The binder covered a patch of a universal stress protein from Enterobacter sp. SLBN-59, made up of the target's last β-strand, the helix and loop leading into it, and a helix near the N-terminus. The middle of this surface was largely hydrophobic, with charged side chains around the rim.

Target sequence: MTKKILIPVDINNELLVKKLIKFVAYEEMNEDVEFHFVTVVPYFSQYDELSGSWSKQSKRYKHNKAEKKLREIVEIFSLPEDKCNYHIKEGKPKDEILACIKSLNVDLAMIPSSFPDISTYFFGSTALAVVRHAKCTVFVVR

The starting design was a 71-residue minibinder: MDIEVRIIKLKNDDGGDVYVLVIKVDGQELIFVDSKKDGSVEYWERLVRRFPPGVFPKEIIDEIIEKLRKL

Predicted complex (target, then binder):
């Protein structure tokens, strides 16, 4: 049975995923895994529509730009293309990541975090929401 | 080599327990979360032996488990 691993990627902080390199390499070498990379972009605003762009074309452009950036970031893992799946979602990161965990039947979520440990083990609001509500194993790397 | 192991209990929104296993090896933190387990040492030992498998040498894994048993 193929193991499904979800990796949320912040395309505006592309270096965070470097913390996962050795863990991703290990999972890939131990066989039959699907990697699912998800990035969440903000909702398309009404002001963007009024800037003179066709709203449909503006959304498609933003989606394609996010996908291109996501694919560029993921190249750091040097994975076979057939093991990589890319997901561009619109909305709040916590909600969309939890929805992906459910809809894809994710076995493991790997979350890179740059949050400083201030002895209270607080994560960023997205990581905390995923930790508290996910129905799968969550692995946070700092 | 500096190895720390902690188990932390937090509350979720419903007042239920969320158990967090924190392992720190030479400054690298590994955090495992399971909101649906009783947080037993036996559960965490099985998890550590399987994930992250092969990332740490066996000697490190054995020391992590030894520290778990002392909690």
């Amino acid at each position: 049975m193929t193991k499904k691993i979800l990796i949320p990627v912040d395309i505006n902080n592309e270096l965070l995923v470097k913390k996962l390199i050795k863990f991703v390499a290990y999972e890939e070498m131990n066989e039959d895994v699907e990697f699912h990379f998800v990035t969440v972009v903000p909702y398309f605003s009404q002001y963007d529509e009024l800037s003179g762009s066709w709203s449909k074309q503006s959304k498609r452009y933003k989606h394609n730009k996010a996908e291109k950036k996501l694919r560029e970031i993921v190249e750091i893992f040097s994975l076979p293309e057939d093991k990589c799946n890319y997901h561009i979602k619109e909305g709040k990161p916590k909600d969309e990541i939890l929805a992906c965990i459910k809809s894809l039947n994710v076995d493991l979520a790997m979350i890179p975090s740059s949050f400083p440990d201030i002895s209270t083990y607080f994560f960023g609001s997205t990581a905390l929401a995923v930790v508290r509500h996910a129905k799968c194993t969550v692995f946070v790397v700092r | 080599m500096d190895i720390e192991v902690r188990i932390i209990k937090l509350k979720n929104d419903d007042g239920g327990d969320v158990y967090v296993l924190v392992i720190k090896v030479d400054g690298q933190e590994l955090i495992f979360v399971d909101s649906k387990k009783d947080g037993s040492v036996e559960y965490w030992e099985r998890l550590v032996r399987r994930f992250p498998p092969g990332v740490f040498p066996k000697e490190i894994i054995d020391e992590i488990i030894e520290k778990l048993r002392k909690l």

None of these binders was made or assayed, so every structure and binding effect here is a computed prediction.

At the start, the binder's third strand paired with the target's last strand, and a loop after the binder's helix lay against target K22, F23 and Y26. Each trial altered the running best, which was initially this design.

Trial 1 was I31K, a variant predicted to show weaker binding than the running best. Binder I31, in the third strand, had hydrogen bonded backbone to backbone with target V140 and rested its side chain against that valine. The lysine variant could not be placed reliably on the target. A charge was probably a poor substitute for a branched hydrocarbon in this nonpolar spot.

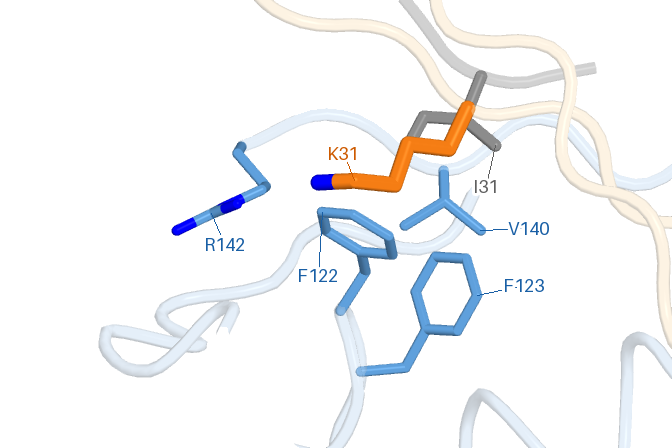
I31K near target F122, F123, V140 and R142, with the old side chain in gray, the new one in orange and the target's residues in blue. Dashes in these pictures mark polar contacts in a single prediction; the discussion ignores those that don't recur across predictions.

Trial 2 combined I31Y and V33E, and this variant of the running best was predicted to be a weaker binder. Binder V33, further along the same strand, had leaned on target V131 and made a backbone hydrogen bond with V138. No dependable complex emerged. Either the bulky tyrosine or a carboxylate facing target valines could have disturbed the strand pairing.

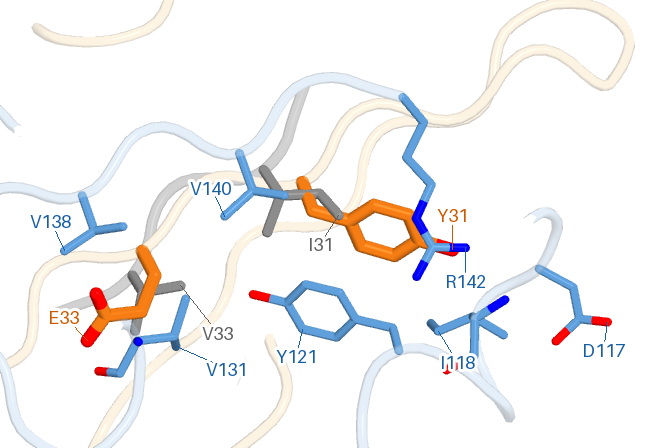
I31Y and V33E with target D117, I118, Y121, V131, V138, V140 and R142.

Trial 3 introduced F51Y, and the computed affinity was conserved. Binder F51, in the loop after the helix, had lain against target F139. The tyrosine instead touched target L108 and hydrogen bonded to K3, apparently an even trade. The starting design remained the running best.

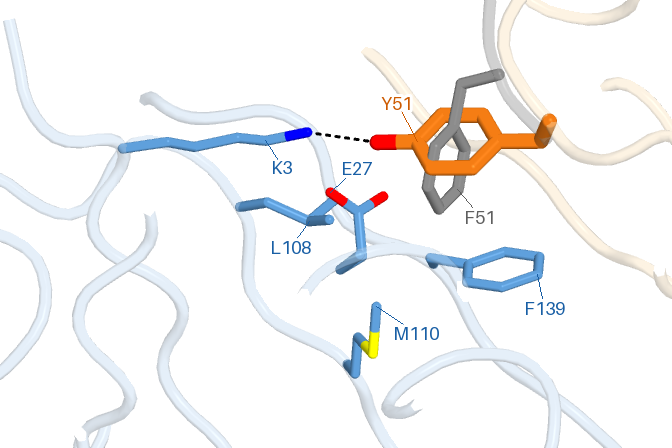
F51Y among target K3, E27, L108, M110 and F139.

For trial 4, K11W, the predicted verdict on binding was no change. Binder K11, in the first strand, had only grazed target R132. The tryptophan variant hydrogen bonded to R132 through its backbone, which needs no particular side chain, so the big ring seemed to add little. It was not kept.

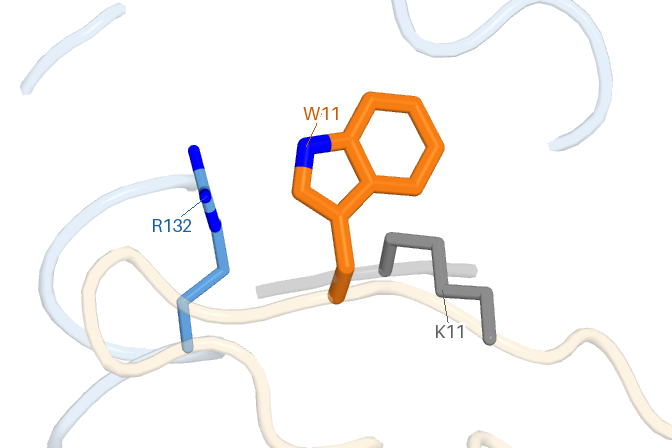
K11W beside target R132.

Trial 5 paired E29W with L30M, and the model estimated that they diminished binding. In the binder's third strand, E29 had formed a salt bridge with target R142, while L30 had nestled against target F23 and F139. The variant's placement was uncertain. Tryptophan cannot make that salt bridge, a plausible cause, although the more flexible methionine may have contributed.

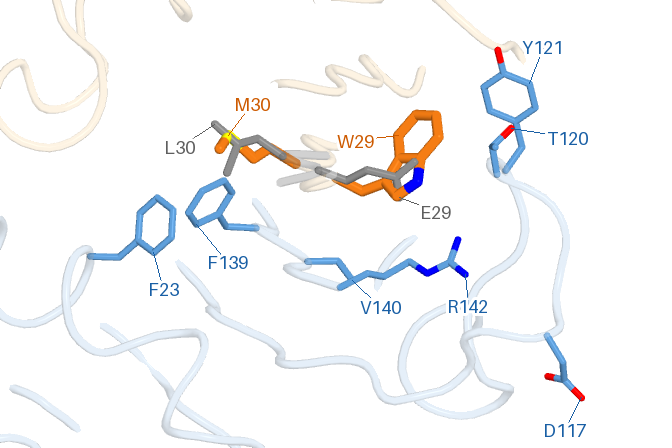
E29W and L30M with target F23, D117, T120, Y121, F139, V140 and R142.

After Q28V and G54W in trial 6, the binder was predicted to bind more loosely. Binder Q28, in the third strand, had only brushed target V141 and R142, and loop residue G54 had brushed target Y26. Such faint contacts did not explain the result, and the new complex was too uncertain to read. Replacing a loop glycine with the largest side chain might have caused crowding, but that change was not tried alone.

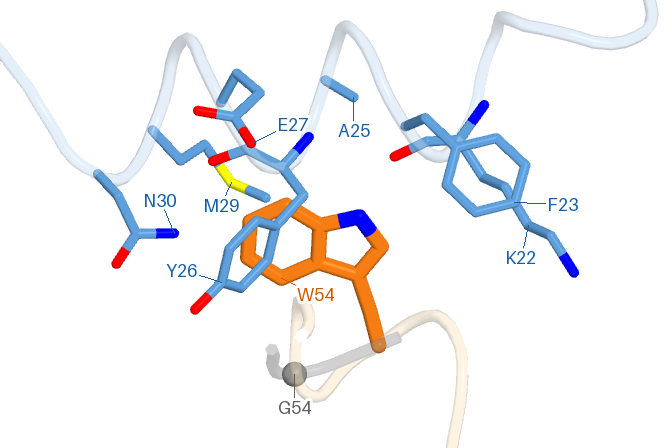
G54W, with the variant laid onto the earlier design's pose, near target K22, F23, A25, Y26, E27, M29 and N30.

Trial 7 was L30F, which was expected to bind on par with the running best. The phenylalanine kept the leucine's contacts with target F23 and F139 and also reached V141. Elsewhere, binder D14 gained a salt bridge with target K135, and binder D34 a hydrogen bond to target T137. An aromatic ring evidently fitted here, but the added contacts brought no predicted benefit, and the change was dropped.

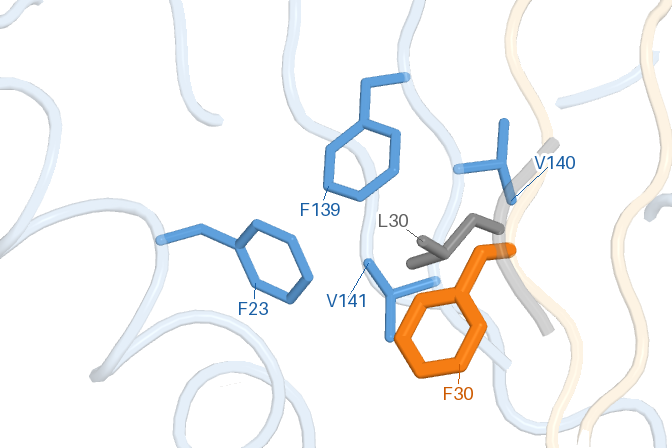
L30F with target F23, F139, V140 and V141.

Trial 8 made Q28S and I31Q together, giving a variant that was modelled as a weaker binder of the target. No trustworthy arrangement of the two chains was found. Binder Q28 had contributed little contact, whereas I31 had sat directly on target V140, so the polar glutamine was the likelier cause. That would agree with I31K, though the serine could not be cleared.

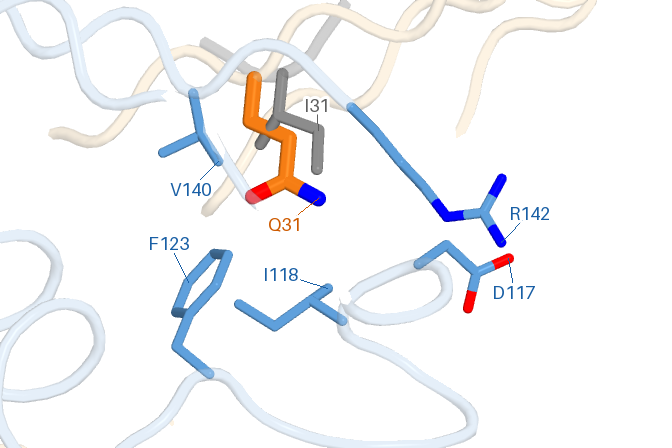
I31Q near target D117, I118, F123, V140 and R142.

In trial 9, introducing P52V left the predicted affinity where it was. Binder P52, in the loop after the helix, had rested on target F23. The valine made no lasting contact with the target, while binder R50 came to lie against target K3. The proline's contact seemed dispensable in this setting, but the running best stayed the same.

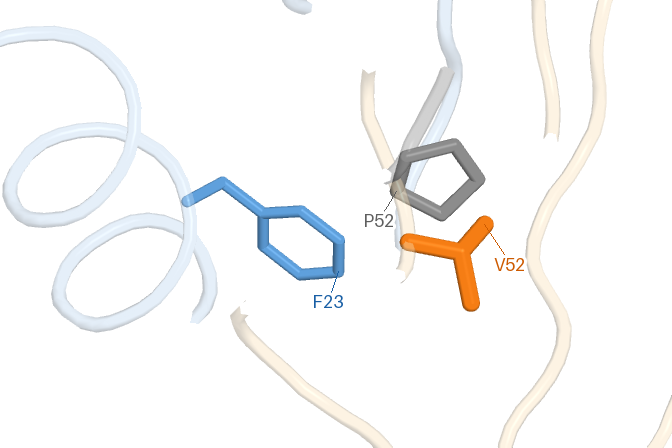
P52V beside target F23.

For trial 10, K36L, the computed verdict was steady binding, with some doubt. Binder K36, in the loop following the third strand, had only skimmed target K135, so there was little to lose. However, the leucine variant could not be positioned with any certainty, which made this weak evidence about the position. The lysine stayed.

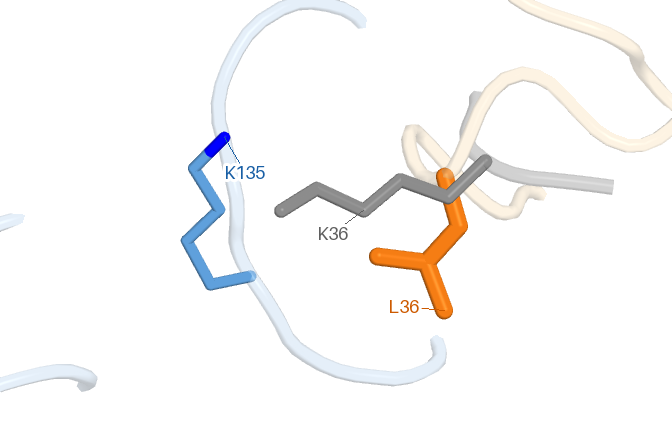
K36L beside target K135.

Trial 11 was V33A, and the model estimated that it boosted binding. The alanine kept both the contact with target V131 and the backbone pairing with V138. Elsewhere, binder V18 settled against target R132, and binder D34 hydrogen bonded to target T137. A smaller nonpolar side chain may have let the two sheet edges sit more comfortably together. V33A was carried forward in the new running best.

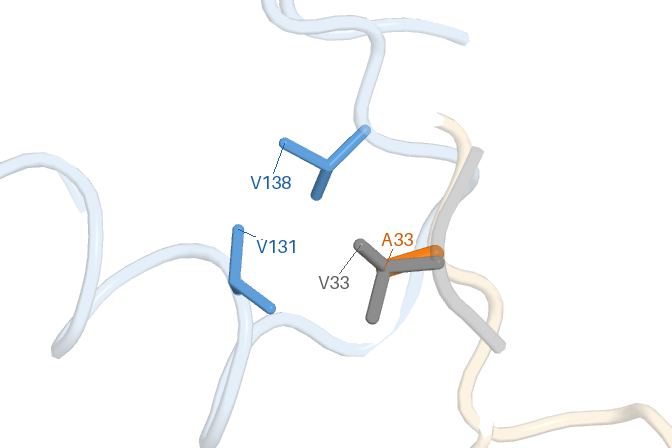
V33A with target V131 and V138.

After D13W in trial 12, the binder was predicted to bind as before. Binder D13, in the loop after the first strand, had made a salt bridge with target R132 and a hydrogen bond to H133. The tryptophan gave up the salt bridge but still hydrogen bonded to H133 and lay against both it and target L98. Binder L10 also met target R132. Added surface contact seemed to offset the lost charge pair, and the aspartate was retained.

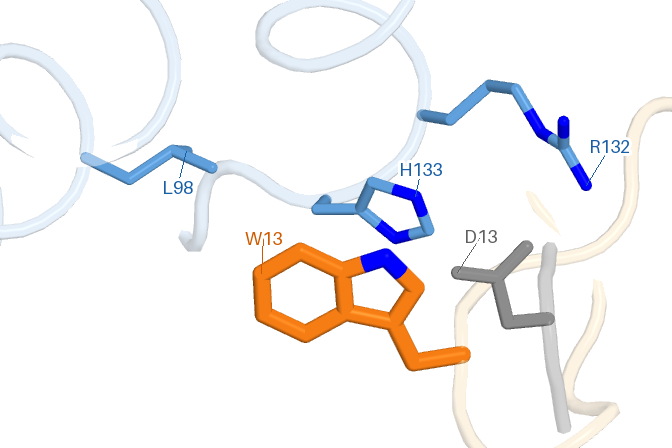
D13W with target L98, R132 and H133.

Trial 13 combined L30Y and G54A, a variant predicted to show much stronger binding than the running best. Binder L30 by now touched target F23, F139 and V141, and the tyrosine covered the same residues. Where G54 had merely grazed target Y26, the alanine lay against target K22 and hydrogen bonded to it through the backbone. Binder Q28 gained a hydrogen bond to the backbone of target R142, and binder P52 reached target Y26, while binder F51 left target F139.

The tyrosine may have filled the aromatic patch better, and alanine, being less flexible than glycine, may have steadied the loop. Neither was tried alone, and the similar L30F had been neutral in the starting design, so the credit could not be divided. Both changes entered the running best.

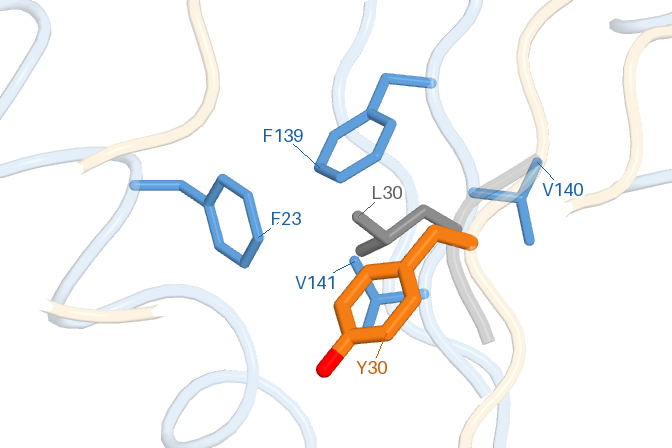
L30Y with target F23, F139, V140 and V141.

Trial 14 made V18Q and F51W, and the resulting variant was computed to be a weaker binder. Binder V18, in the second strand, had leaned on target R132, whereas the glutamine hydrogen bonded to the backbone of target V131. W51 touched target F23, just as F51 did in the running best. Binder K36 lost its hydrogen bond and side-chain contact with target K135. Either the polar glutamine or the larger ring could have shifted the fit.

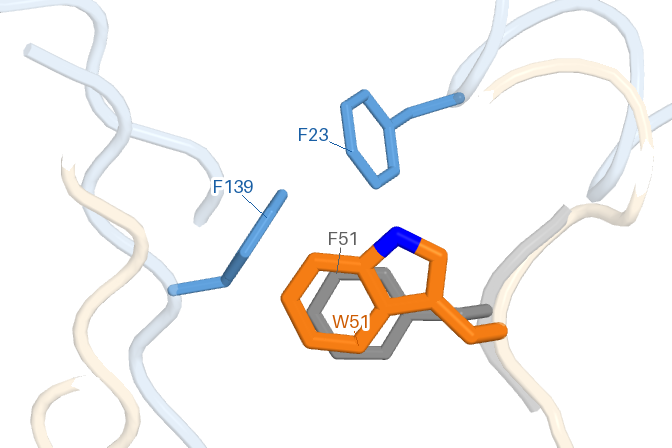
F51W with target F23 and F139.

Trial 15 introduced E29K, and the predicted affinity was compromised. Binder E29 had paired with target R142 through its backbone, side-chain contact and a salt bridge. The lysine kept the backbone bond but turned to target D117 for a salt bridge of its own, which apparently did not make up for leaving the arginine. This isolated change supported a preference for an acid here, consistent with the earlier variant containing E29W.

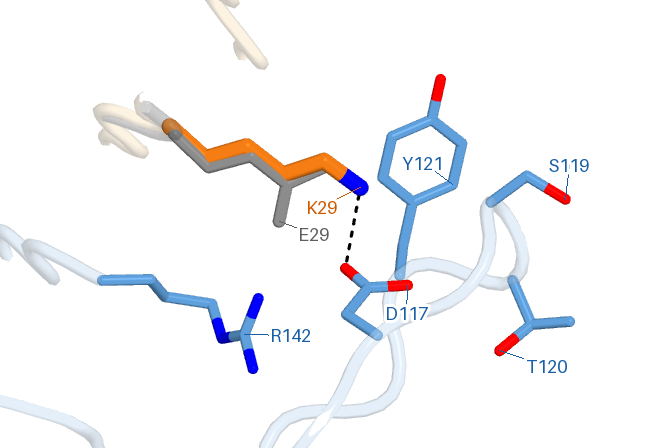
E29K with target D117, S119, T120, Y121 and R142.

For trial 16, P53S, the modelled verdict was that binding worsened. Binder P53 had rested on target Y26, and the serine made no persistent contact, although binder R50 gained a backbone hydrogen bond to that tyrosine. Proline rings stack well on aromatic faces and also stiffen loops, and the serine probably sacrificed both advantages.

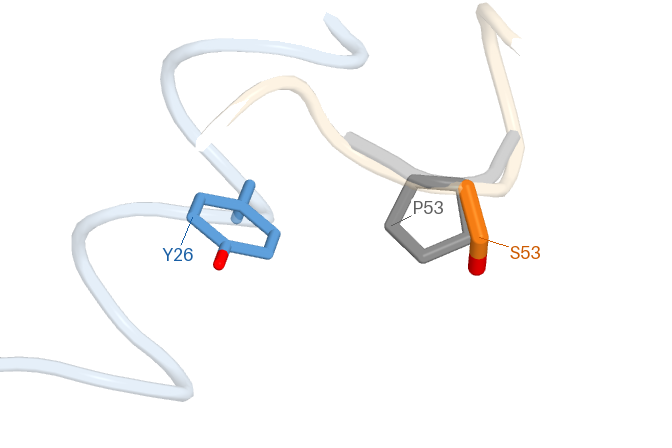
P53S beside target Y26.

Trial 17 was K36R, which the model estimated to strengthen binding. In the running best, binder K36 lay along target K135 and hydrogen bonded to its backbone. The arginine dropped that bond but spread across both K135 and C136. Nearby, binder D34 gained contact with target C136 and a hydrogen bond to the backbone of T137, while binder Q28 lost its bond to target R142. With the charge unchanged, the gain plausibly came from a broader side chain seating this loop better. K36R joined the running best.

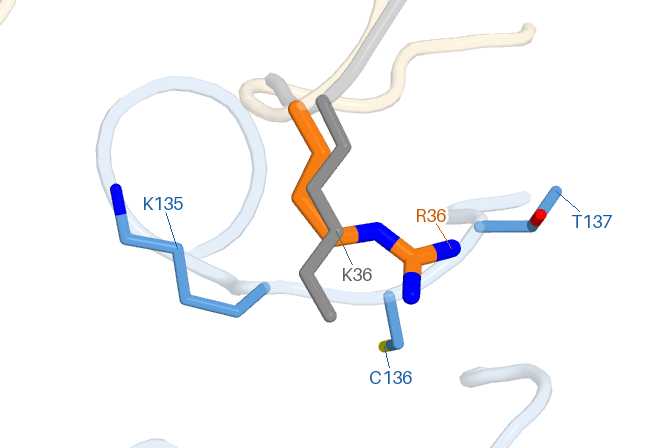
K36R with target K135, C136 and T137.

After D14E and R50H in trial 18, the binder was expected to bind about as tightly as before. Neither acid at binder loop position 14 engaged the target consistently. Binder R50, in the helix, had formed salt bridges with target E27 and E31 while sitting near the positive charge of target K3. The histidine hydrogen bonded to E27 and touched target Y26. Those contacts, and perhaps relief from repulsion, may have balanced the lost salt bridges. Neither change was kept.

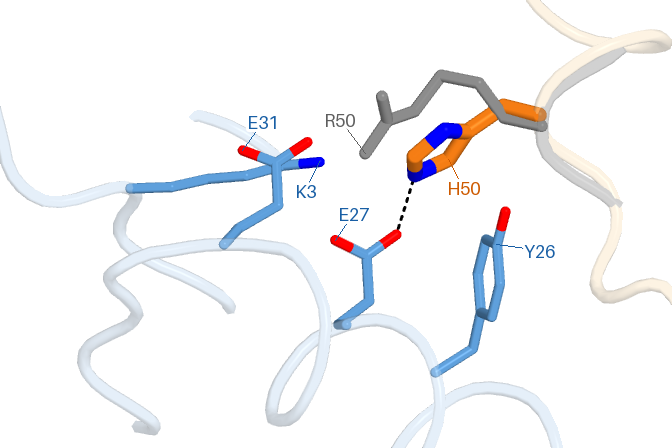
R50H with target K3, Y26, E27 and E31.

Trial 19 combined R50V and V55R, a variant predicted to show far weaker binding than the running best. V50 lost the arginine's salt bridges and, unlike histidine, offered nothing in return. Binder V55 had lain against target K22 and F23, whereas R55 touched Y26 instead, perhaps because a positive charge was unwelcome beside K22. Binder Y30 also lost target V141, and binder D34 lost its hydrogen bonds to target T137, though binder S35 picked up target H133. The disturbance reached across the interface and could not be assigned to either change alone.

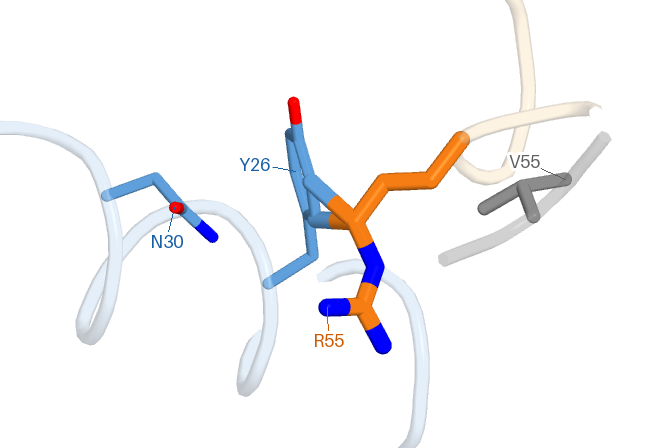
V55R, with the old binder laid onto the new pose, near target Y26 and N30.

The best design overall came from trial 17 and carried L30Y, V33A, K36R and G54A. It was predicted to bind far better than the starting design, with a confidently modelled interface.

Final sequence: MDIEVRIIKLKNDDGGDVYVLVIKVDGQEYIFADSRKDGSVEYWERLVRRFPPAVFPKEIIDEIIEKLRKL

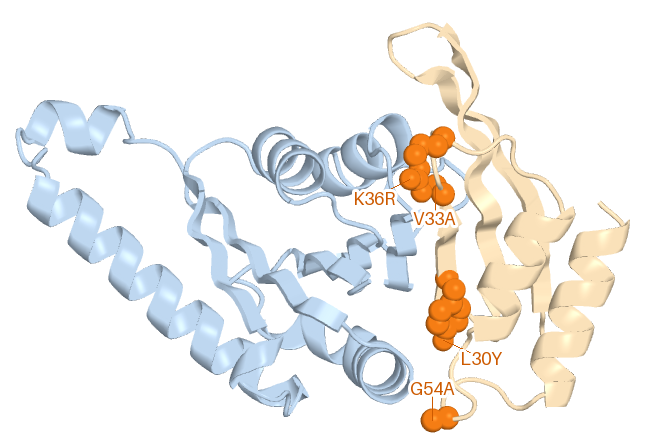
The whole final complex, with the target in pale blue, the binder in pale orange and the side chains that differ from the start as orange spheres.

For this target, the predictions favored a binder strand that paired with target V138, V140 and R142. Along it, they favored glutamate at binder position 29 facing target R142, isoleucine at 31 against target V140, and a small alanine at 33 against target V131. Position 30 needed to cover target F23, F139 and V141, and tyrosine did so in the best design, although its benefit was seen only together with G54A. Just past the strand, binder D34 bonded to target T137, and arginine at 36 was preferred over lysine against target K135 and C136.

Against the target's N-terminal helix, the predictions favored compact nonpolar binder residues: proline at 53 on target Y26, with alanine at 54 and valine at 55 by target K22. Position 50 appeared to suit a side chain able to bond with target E27. Binder positions 11, 13, 51 and 52 tolerated the single changes tried. The clearest things to avoid were lysine at 29 or 31 and serine at 53. With less certainty, because they came in pairs, the predictions also argued against other polar or bulky residues at 31, an acid at 33, tryptophan at 54, and valine at 50 combined with arginine at 55.